# Changing a minibinder against a YlbF family regulator

The target is a YlbF family regulator from Eubacteriales: MGTEEKDKGTFSELTEILDKTKDLTVLLKETESYRNYCQSLEKLKARPELYKELNGFRRKNLELQVQDDAADYDDKTEELQKQYKNILMESVVMDFLSSEQAVCRMLREVYDVLYGAIDLDISYMEEE

The starting minibinder is: EEERRRRLTLFLILLLETKARERGSERLRESAEEFERGFRAAVRRGTVNYEFWFRLFLAIASQ

Folding the sequences together gives this model.
Amino acid sequence: MGTEEKDKGTFSELTEILDKTKDLTVLLKETESYRNYCQSLEKLKARPELYKELNGFRRKNLELQVQDDAADYDDKTEELQKQYKNILMESVVMDFLSSEQAVCRMLREVYDVLYGAIDLDISYMEEE
Amino acid sequence: EEERRRRLTLFLILLLETKARERGSERLRESAEEFERGFRAAVRRGTVNYEFWFRLFLAIASQ
């Protein structure tokens, strides 16, 4: 019965961390922010043409924002929003985008806590 | 505030690079490189939309 416990200790540490993380995801899914996001997404998908158009807008906006060349970024972004103004003003779309923003902010706060607690040395990535 | 947001985003870049290496995914590696280049360019311009970069991180990390 004198079996070594070092393998159990290492495996148990990660397993316990992941169990706590699963508990965290349960809490995240119980928030009003997450419920609002799920409900607004369901309403949006119930209007498939609107959903398709919004996805088109979001893909084009994504492509603009990741470009290395920012010469006329603000002008192009404003023009894109004008092109899609009618759908962006619909309450179903506004509710979805607002609720998604809330969920993303909540997730960012979680990542802030994780990064702040572990305090990895990323000095080599910081440049002026 | 600004410095904290920048450091968090650099940490997210490290996470993307680590995931790309573990998966052996060329597409994810290219996405992580484009993310880092784009973010560093935004920092040099002095106007950074940190919400955008965080949302992009979530999209890339879900691959």

Every structure and every change in binding described here is predicted, and none has been measured.

## 1. Arginine 40 to phenylalanine

Arg40, in the binder's second helix, hydrogen bonds to the backbone of target Met125. Replacing it with phenylalanine is predicted to be damaging, so the starting design remains the incumbent. The ring only grazes Met125 and cannot supply the hydrogen bond, which probably accounts for the loss.

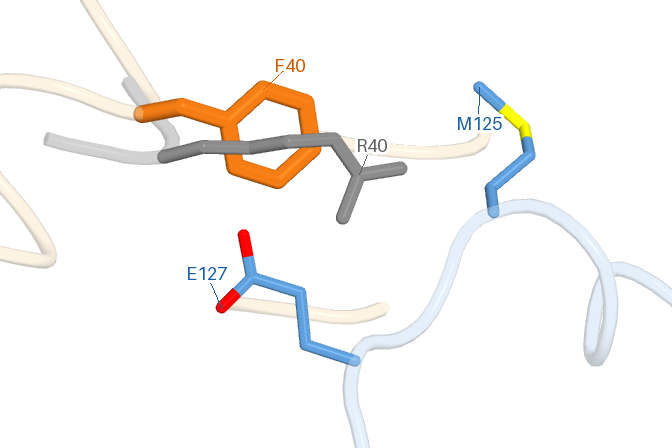
Arginine 40 to phenylalanine near target Met125 and Glu127, with the old side chain in gray, the new one in orange and target residues in blue. The close-ups each come from a single predicted structure, whose polar contacts are dashed; some don't hold up in repeat predictions, and the text doesn't count them.

## 2. Glutamate 51 to aspartate, leucine 56 to tyrosine

Both positions lie in the binder's third helix, where Glu51 hydrogen bonds to target Gln101 and Leu56 rests against target Leu62. The pair is predicted to stabilize the complex, and this mutant becomes the incumbent.

Asp51 keeps the hydrogen bond and adds salt bridges to target Arg105 and Arg108, while the larger Tyr56 reaches target Val66 as well as Leu62. Better charge pairing and broader packing could each contribute.

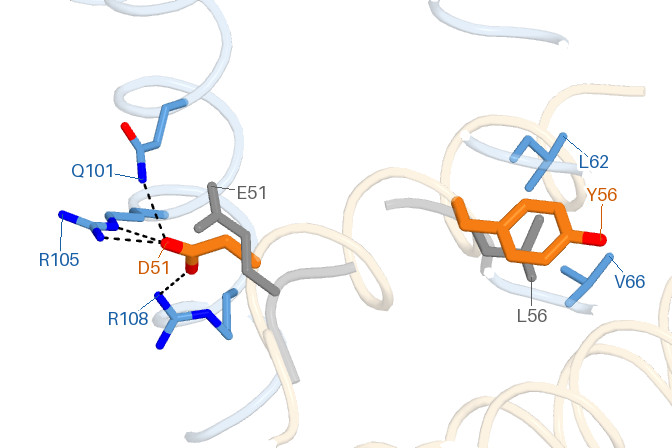
Glutamate 51 to aspartate and leucine 56 to tyrosine, with target Leu62, Val66, Gln101, Arg105 and Arg108.

## 3. Arginine 5 to isoleucine, aspartate 51 to tyrosine, phenylalanine 54 to tryptophan

In the binder's first helix, Arg5 pairs with target Asp112 but lies near target Arg108. Asp51 holds its new salt bridges, and Phe54 contacts target Cys104, Leu107, Arg108 and Tyr111. The combination is computed to be highly unfavorable and is dropped.

No reliable binding arrangement emerges. Lost charge pairs or crowding by the larger rings are plausible causes.

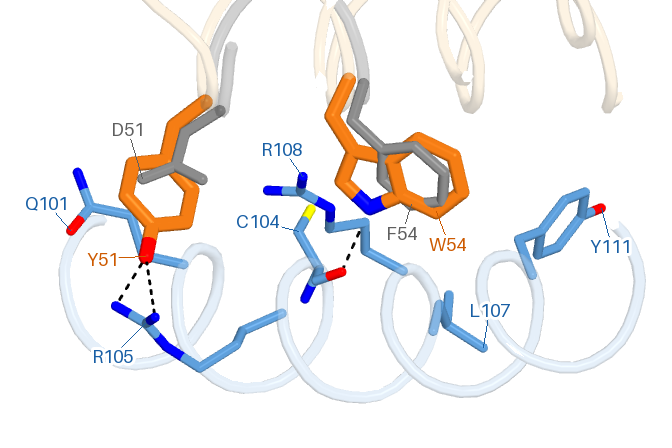
Phenylalanine 54 to tryptophan and aspartate 51 to tyrosine, with target Gln101, Cys104, Arg105, Leu107, Arg108 and Tyr111.

## 4. Tyrosine 50 to isoleucine

Tyr50, in the binder's third helix, has no consistent contact with the target. Isoleucine is predicted to be tolerated, with no clear gain, and the incumbent stays. Ile50 leans against target Arg108, but contacts elsewhere both appear and disappear, perhaps canceling out.

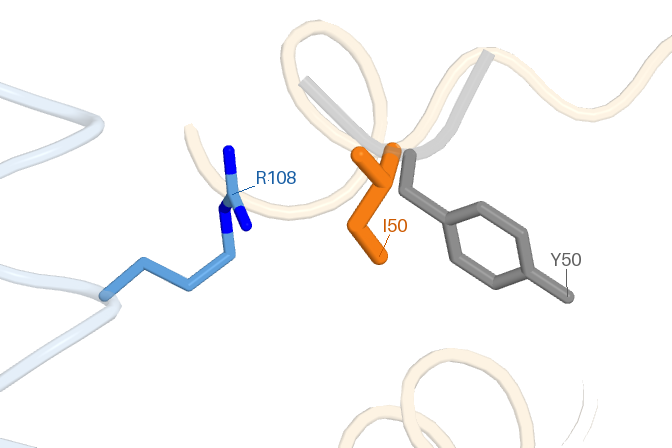
Tyrosine 50 to isoleucine beside target Arg108.

## 5. Phenylalanine 52 to tyrosine

The binder's Phe52 sits against target Leu62 and Gln65. Adding a hydroxyl to its ring is predicted to destabilize the complex, and the change is not kept.

Tyr52 hydrogen bonds to target Asn61 and still touches Gln65, but leaves Leu62. The new polar contact apparently does not repay the lost hydrophobic one.

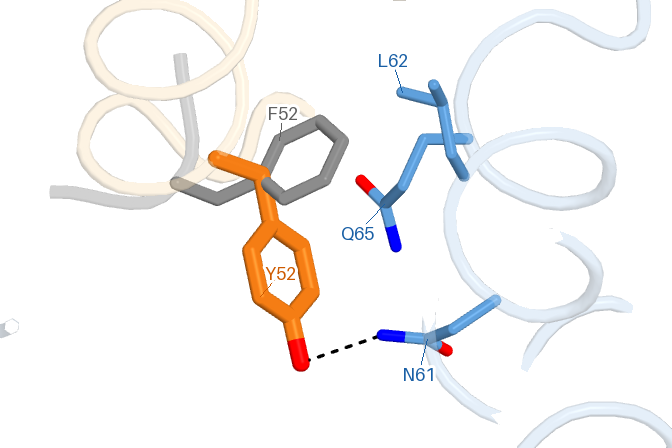
Phenylalanine 52 to tyrosine, with target Asn61, Leu62 and Gln65.

## 6. Leucine 8 to serine, phenylalanine 52 to tyrosine, phenylalanine 57 to leucine

Leu8, in the binder's first helix, nestles against target Arg108, Tyr111 and Tyr115. Phe57 also touches Tyr111, and Phe52 meets target Leu62 and Gln65. Together the changes are predicted to be severely damaging, so the incumbent stands.

The mutant cannot be placed on the target with confidence. Tyr52 was already unfavorable alone, and shrinking the side chains around Tyr111 may compound the cost.

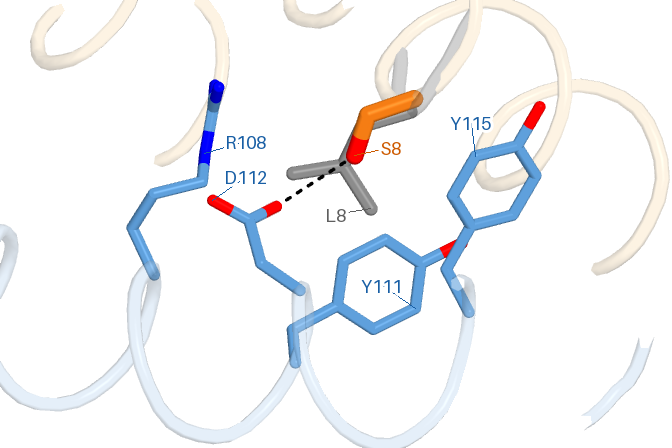
Leucine 8 to serine, with target Arg108, Tyr111, Asp112 and Tyr115.

## 7. Glutamate 17 to glutamine

Glu17 belongs to the binder's first helix and makes no lasting contact with the target. Removing its charge is computed to be neutral, and the incumbent is unchanged. Gln17 does not engage the target either, which likely explains the indifference.

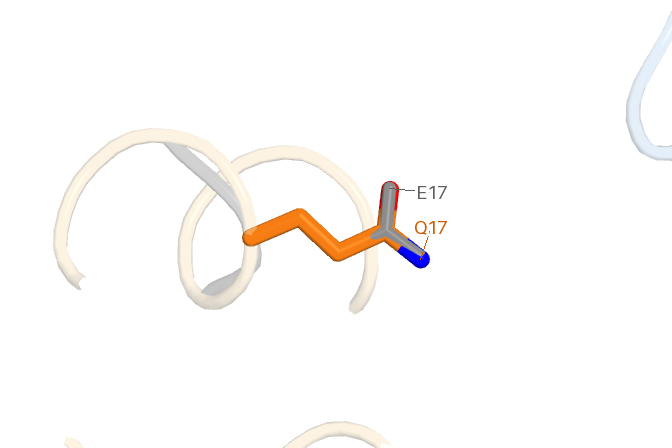
Glutamate 17 to glutamine, with no target residue near enough to be drawn.

## 8. Leucine 12 to valine, tyrosine 50 to isoleucine, serine 62 to alanine

The binder's Leu12 touches target Tyr111, while Tyr50 and Ser62, both in the third helix, have no regular partner on the target. This trio is predicted to be advantageous, and all three changes enter the incumbent.

Val12 only brushes Tyr111, Ile50 meets target Arg108, and Ala62 stays clear of the target. Elsewhere, binder Arg4 gains a salt bridge to target Asp112. Ile50 made little difference alone, so the gain may involve the other changes, such as alanine's preference for helices, but the contacts do not settle it.

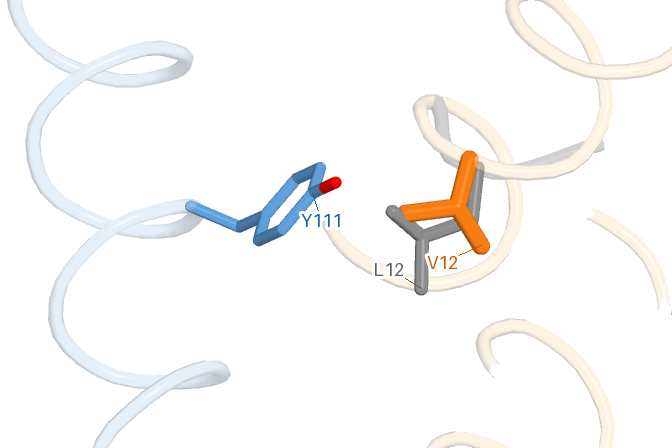
Leucine 12 to valine next to target Tyr111.

## 9. Arginine 40 to asparagine

The binder's Arg40 now has a salt bridge to target Glu127 alongside its hydrogen bond to the Met125 backbone. Asparagine here is computed to be unfavorable and is set aside.

Asn40 holds on to neither partner. With phenylalanine also faring worse, the position seems to call for arginine's combination of reach, positive charge and hydrogen bond donors.

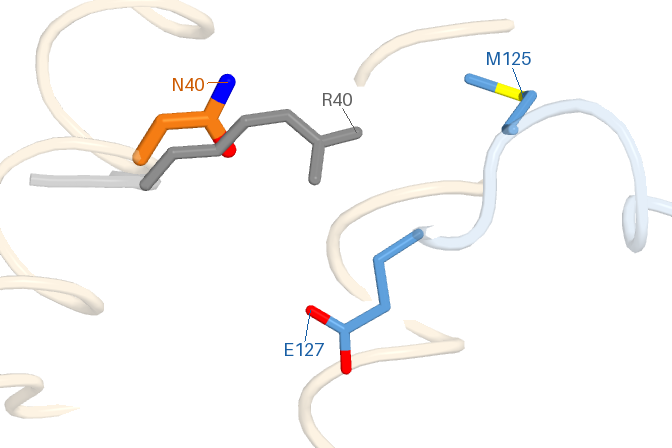
Arginine 40 to asparagine, with target Met125 and Glu127.

## 10. Phenylalanine 11 to tyrosine, phenylalanine 52 to leucine

Phe11, in the binder's first helix, lies against target Tyr115 and Leu120, and Phe52 against target Leu62 and Gln65. The mutant is predicted to destabilize the complex substantially and goes no further.

Tyr11 keeps its neighbors and adds hydrogen bonds to the backbone of target Ile118 and Leu120. However, binder Arg7 loses target Tyr115 and Glu126, and Leu52, like Tyr52 earlier, loses Leu62. Either change could be responsible, and the extra hydrogen bonds evidently do not compensate.

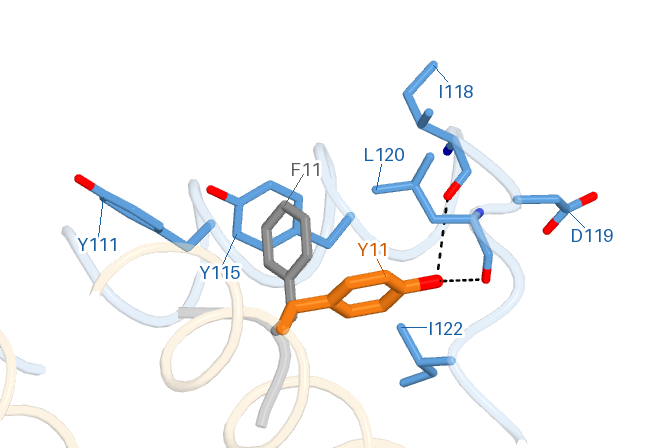
Phenylalanine 11 to tyrosine, with target Tyr111, Tyr115, Ile118, Asp119, Leu120 and Ile122.

## 11. Alanine 41 to tyrosine, arginine 45 to histidine

In the binder's second helix, Ala41 touches target Asp68. Arg45 hydrogen bonds to the backbone of target Gln65 and Gln67 and rests on Ala70 and Tyr73. The prediction is that these changes are very damaging, and neither is retained.

The modelled complex has no dependable arrangement. Histidine may be too short to replace arginine's backbone bonds, and tyrosine may not fit where alanine did.

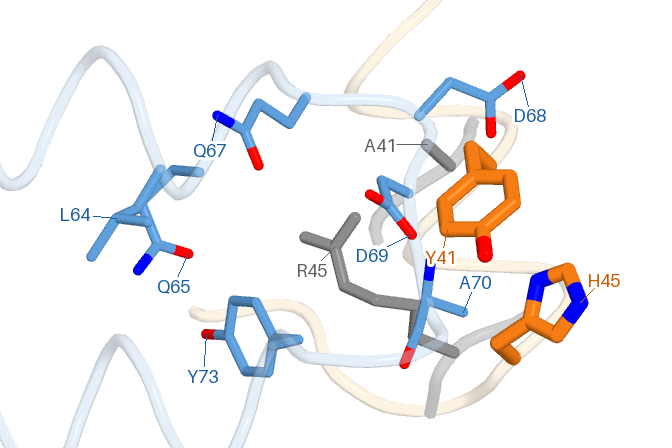
Arginine 45 to histidine and alanine 41 to tyrosine, overlaid on the earlier design's pose, with target Leu64, Gln65, Gln67, Asp68, Asp69, Ala70 and Tyr73.

## 12. Threonine 9 to isoleucine, glutamate 34 to isoleucine

Thr9, in the binder's first helix, has no stable target contact, while Glu34 in the second helix touches target Val66. The two isoleucines are computed to be favorable and are carried forward.

Ile34 still meets Val66, offering that nonpolar side chain a hydrophobic partner in place of a charged one. This is a plausible source of the gain, although Ile9, which remains off the interface, could help within the binder.

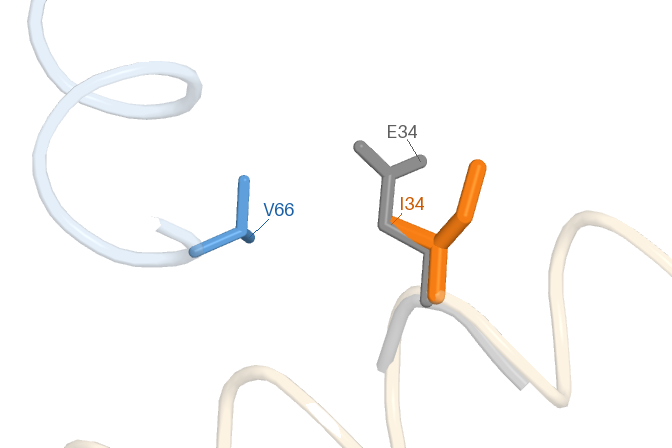
Glutamate 34 to isoleucine beside target Val66.

## 13. Arginine 4 to glutamate, leucine 8 to glutamine

The binder's Arg4 makes only light contact with target Asp112 here, while Leu8 fits among target Arg108, Tyr111, Asp112 and Tyr115. A large destabilization of the complex is predicted, and the incumbent holds.

Glu4 puts a negative charge near Asp112. Gln8 hydrogen bonds to the Arg108 backbone but gives up both tyrosines. Repulsion and lost hydrophobic packing may share the blame.

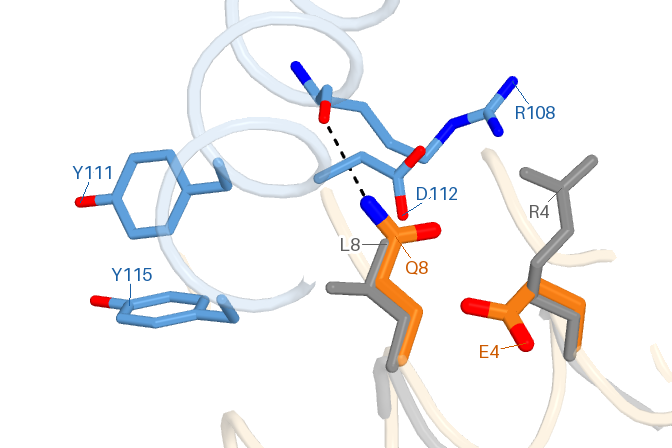
Leucine 8 to glutamine and arginine 4 to glutamate, with target Arg108, Tyr111, Asp112 and Tyr115.

## 14. Arginine 5 to glutamine

The binder's Arg5 sits close to target Arg108, which is also positively charged. Glutamine is predicted to be advantageous, making this mutant the incumbent. Gln5 scarcely touches Arg108, and no new contact appears elsewhere, so the benefit most likely comes from relieving repulsion.

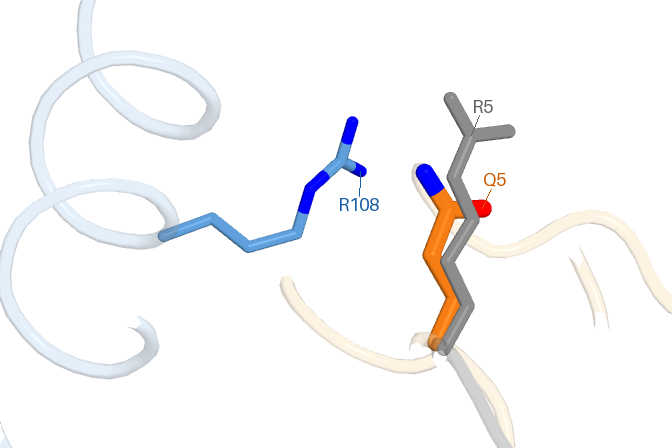
Arginine 5 to glutamine near target Arg108.

## 15. Threonine 47 to isoleucine, phenylalanine 52 to histidine, phenylalanine 57 to leucine

Thr47, in the loop before the binder's third helix, touches target Tyr73. Phe52 contacts target Leu62 and Gln65, and Phe57 contacts target Tyr111. This set is computed to be strongly unfavorable and is discarded.

Ile47 leaves Tyr73, His52 hydrogen bonds to Gln65 but loses Leu62, and Leu57 no longer holds Tyr111. Binder Arg45 also loses its hydrogen bonds to the target backbone. The cost may be spread across all these sites.

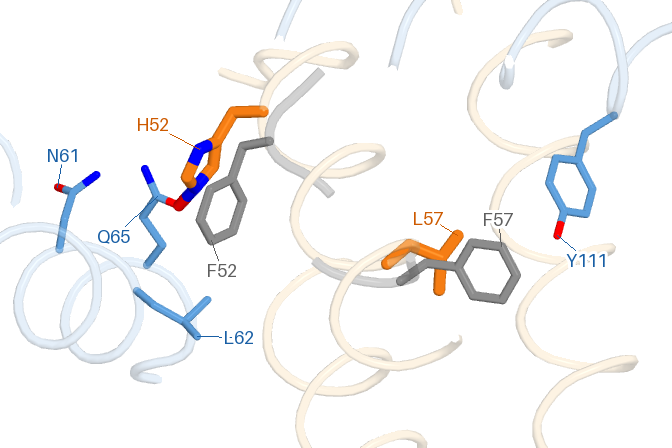
Phenylalanine 52 to histidine and phenylalanine 57 to leucine, with target Asn61, Leu62, Gln65 and Tyr111.

## 16. Leucine 8 to glutamate, isoleucine 34 to valine, arginine 37 to leucine

The binder's Leu8 contacts target Arg108, Tyr111, Asp112 and Tyr115, and Ile34 contacts target Val66. Arg37, in the second helix, has no persistent target partner. The changes are predicted to be highly damaging, leaving the incumbent in place.

Glu8 forms a salt bridge with Arg108, but loses the tyrosines and sits near the like charge of Asp112. Val34 keeps Val66 and Leu37 stays off the target, so position 8 is the likeliest cause, though it is not tested alone.

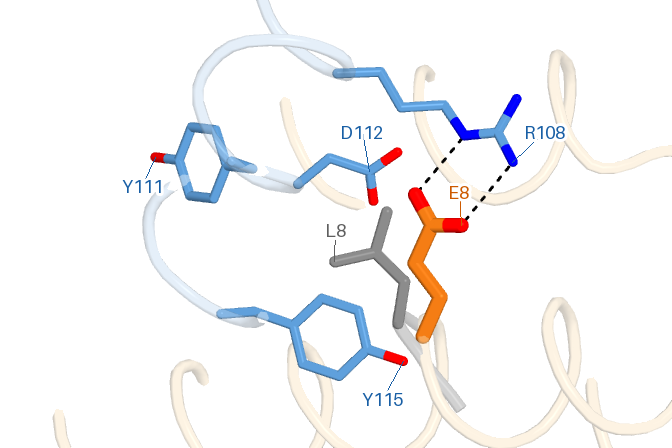
Leucine 8 to glutamate, with target Arg108, Tyr111, Asp112 and Tyr115.

## 17. Leucine 8 to valine, phenylalanine 52 to alanine, phenylalanine 54 to leucine

The binder's Leu8 and Phe54 both press on target Arg108 and Tyr111, among other neighbors, while Phe52 covers target Leu62 and Gln65. The mutant is predicted to destabilize the complex greatly and is not adopted.

No trustworthy placement on the target is found. All three replacements are hydrophobic but smaller, which suggests that filling the space matters as well as being nonpolar.

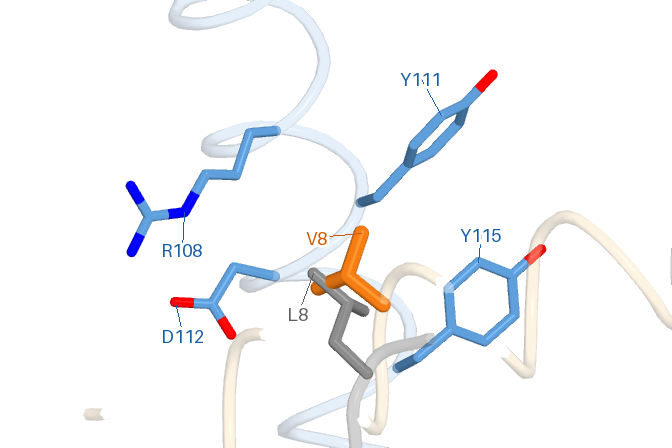
Leucine 8 to valine, with target Arg108, Tyr111, Asp112 and Tyr115.

## What this target wants from a binder

The best design overall is mutant 14: EEERQRRLILFVILLLETKARERGSERLRESAEIFERGFRAAVRRGTVNIDFWFRYFLAIAAQ

It carries Gln5, Ile9, Val12, Ile34, Ile50, Asp51, Tyr56 and Ala62. Its interface is modelled with confidence, and it is predicted to bind far better than the starting design.

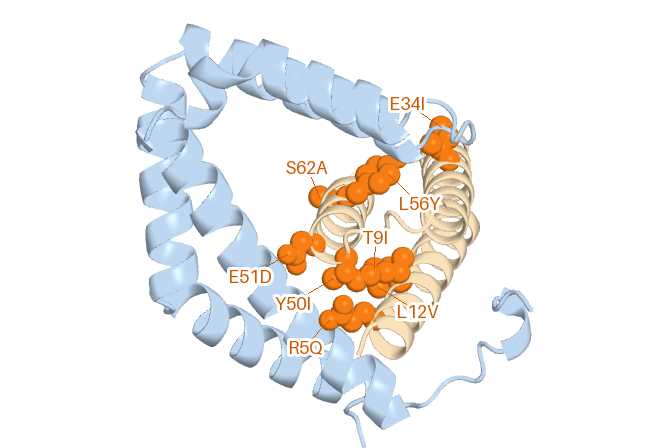
The whole final complex, with the target in pale blue, the binder in pale orange and the side chains that differ from the start as orange spheres.

The predictions favor sizeable hydrophobic side chains on two target patches. Binder Leu8, Phe11, Phe54, Phe57 and Leu58 cover the region around target Leu107, Tyr111 and Tyr115. Binder Phe52, Tyr56 and Ile34 cover target Leu62 and Val66. Every mutant that replaces Leu8 or Phe52 is computed to be unfavorable, though only Tyr52 is tested alone.

Around these patches, the predictions favor matched charges and long hydrogen bond donors. Binder Asp51 pairs with target Arg105 and Arg108, and position 5 does better with neutral glutamine than with arginine. Binder Arg40 reaches target Met125 and Glu127, while binder Arg45 bonds to the backbone of target Gln65 and Gln67.

The predictions argue against shrinking the central hydrophobic residues, trading their packing for a hydrogen bond or salt bridge, and placing like charges beside target Arg108 or Asp112.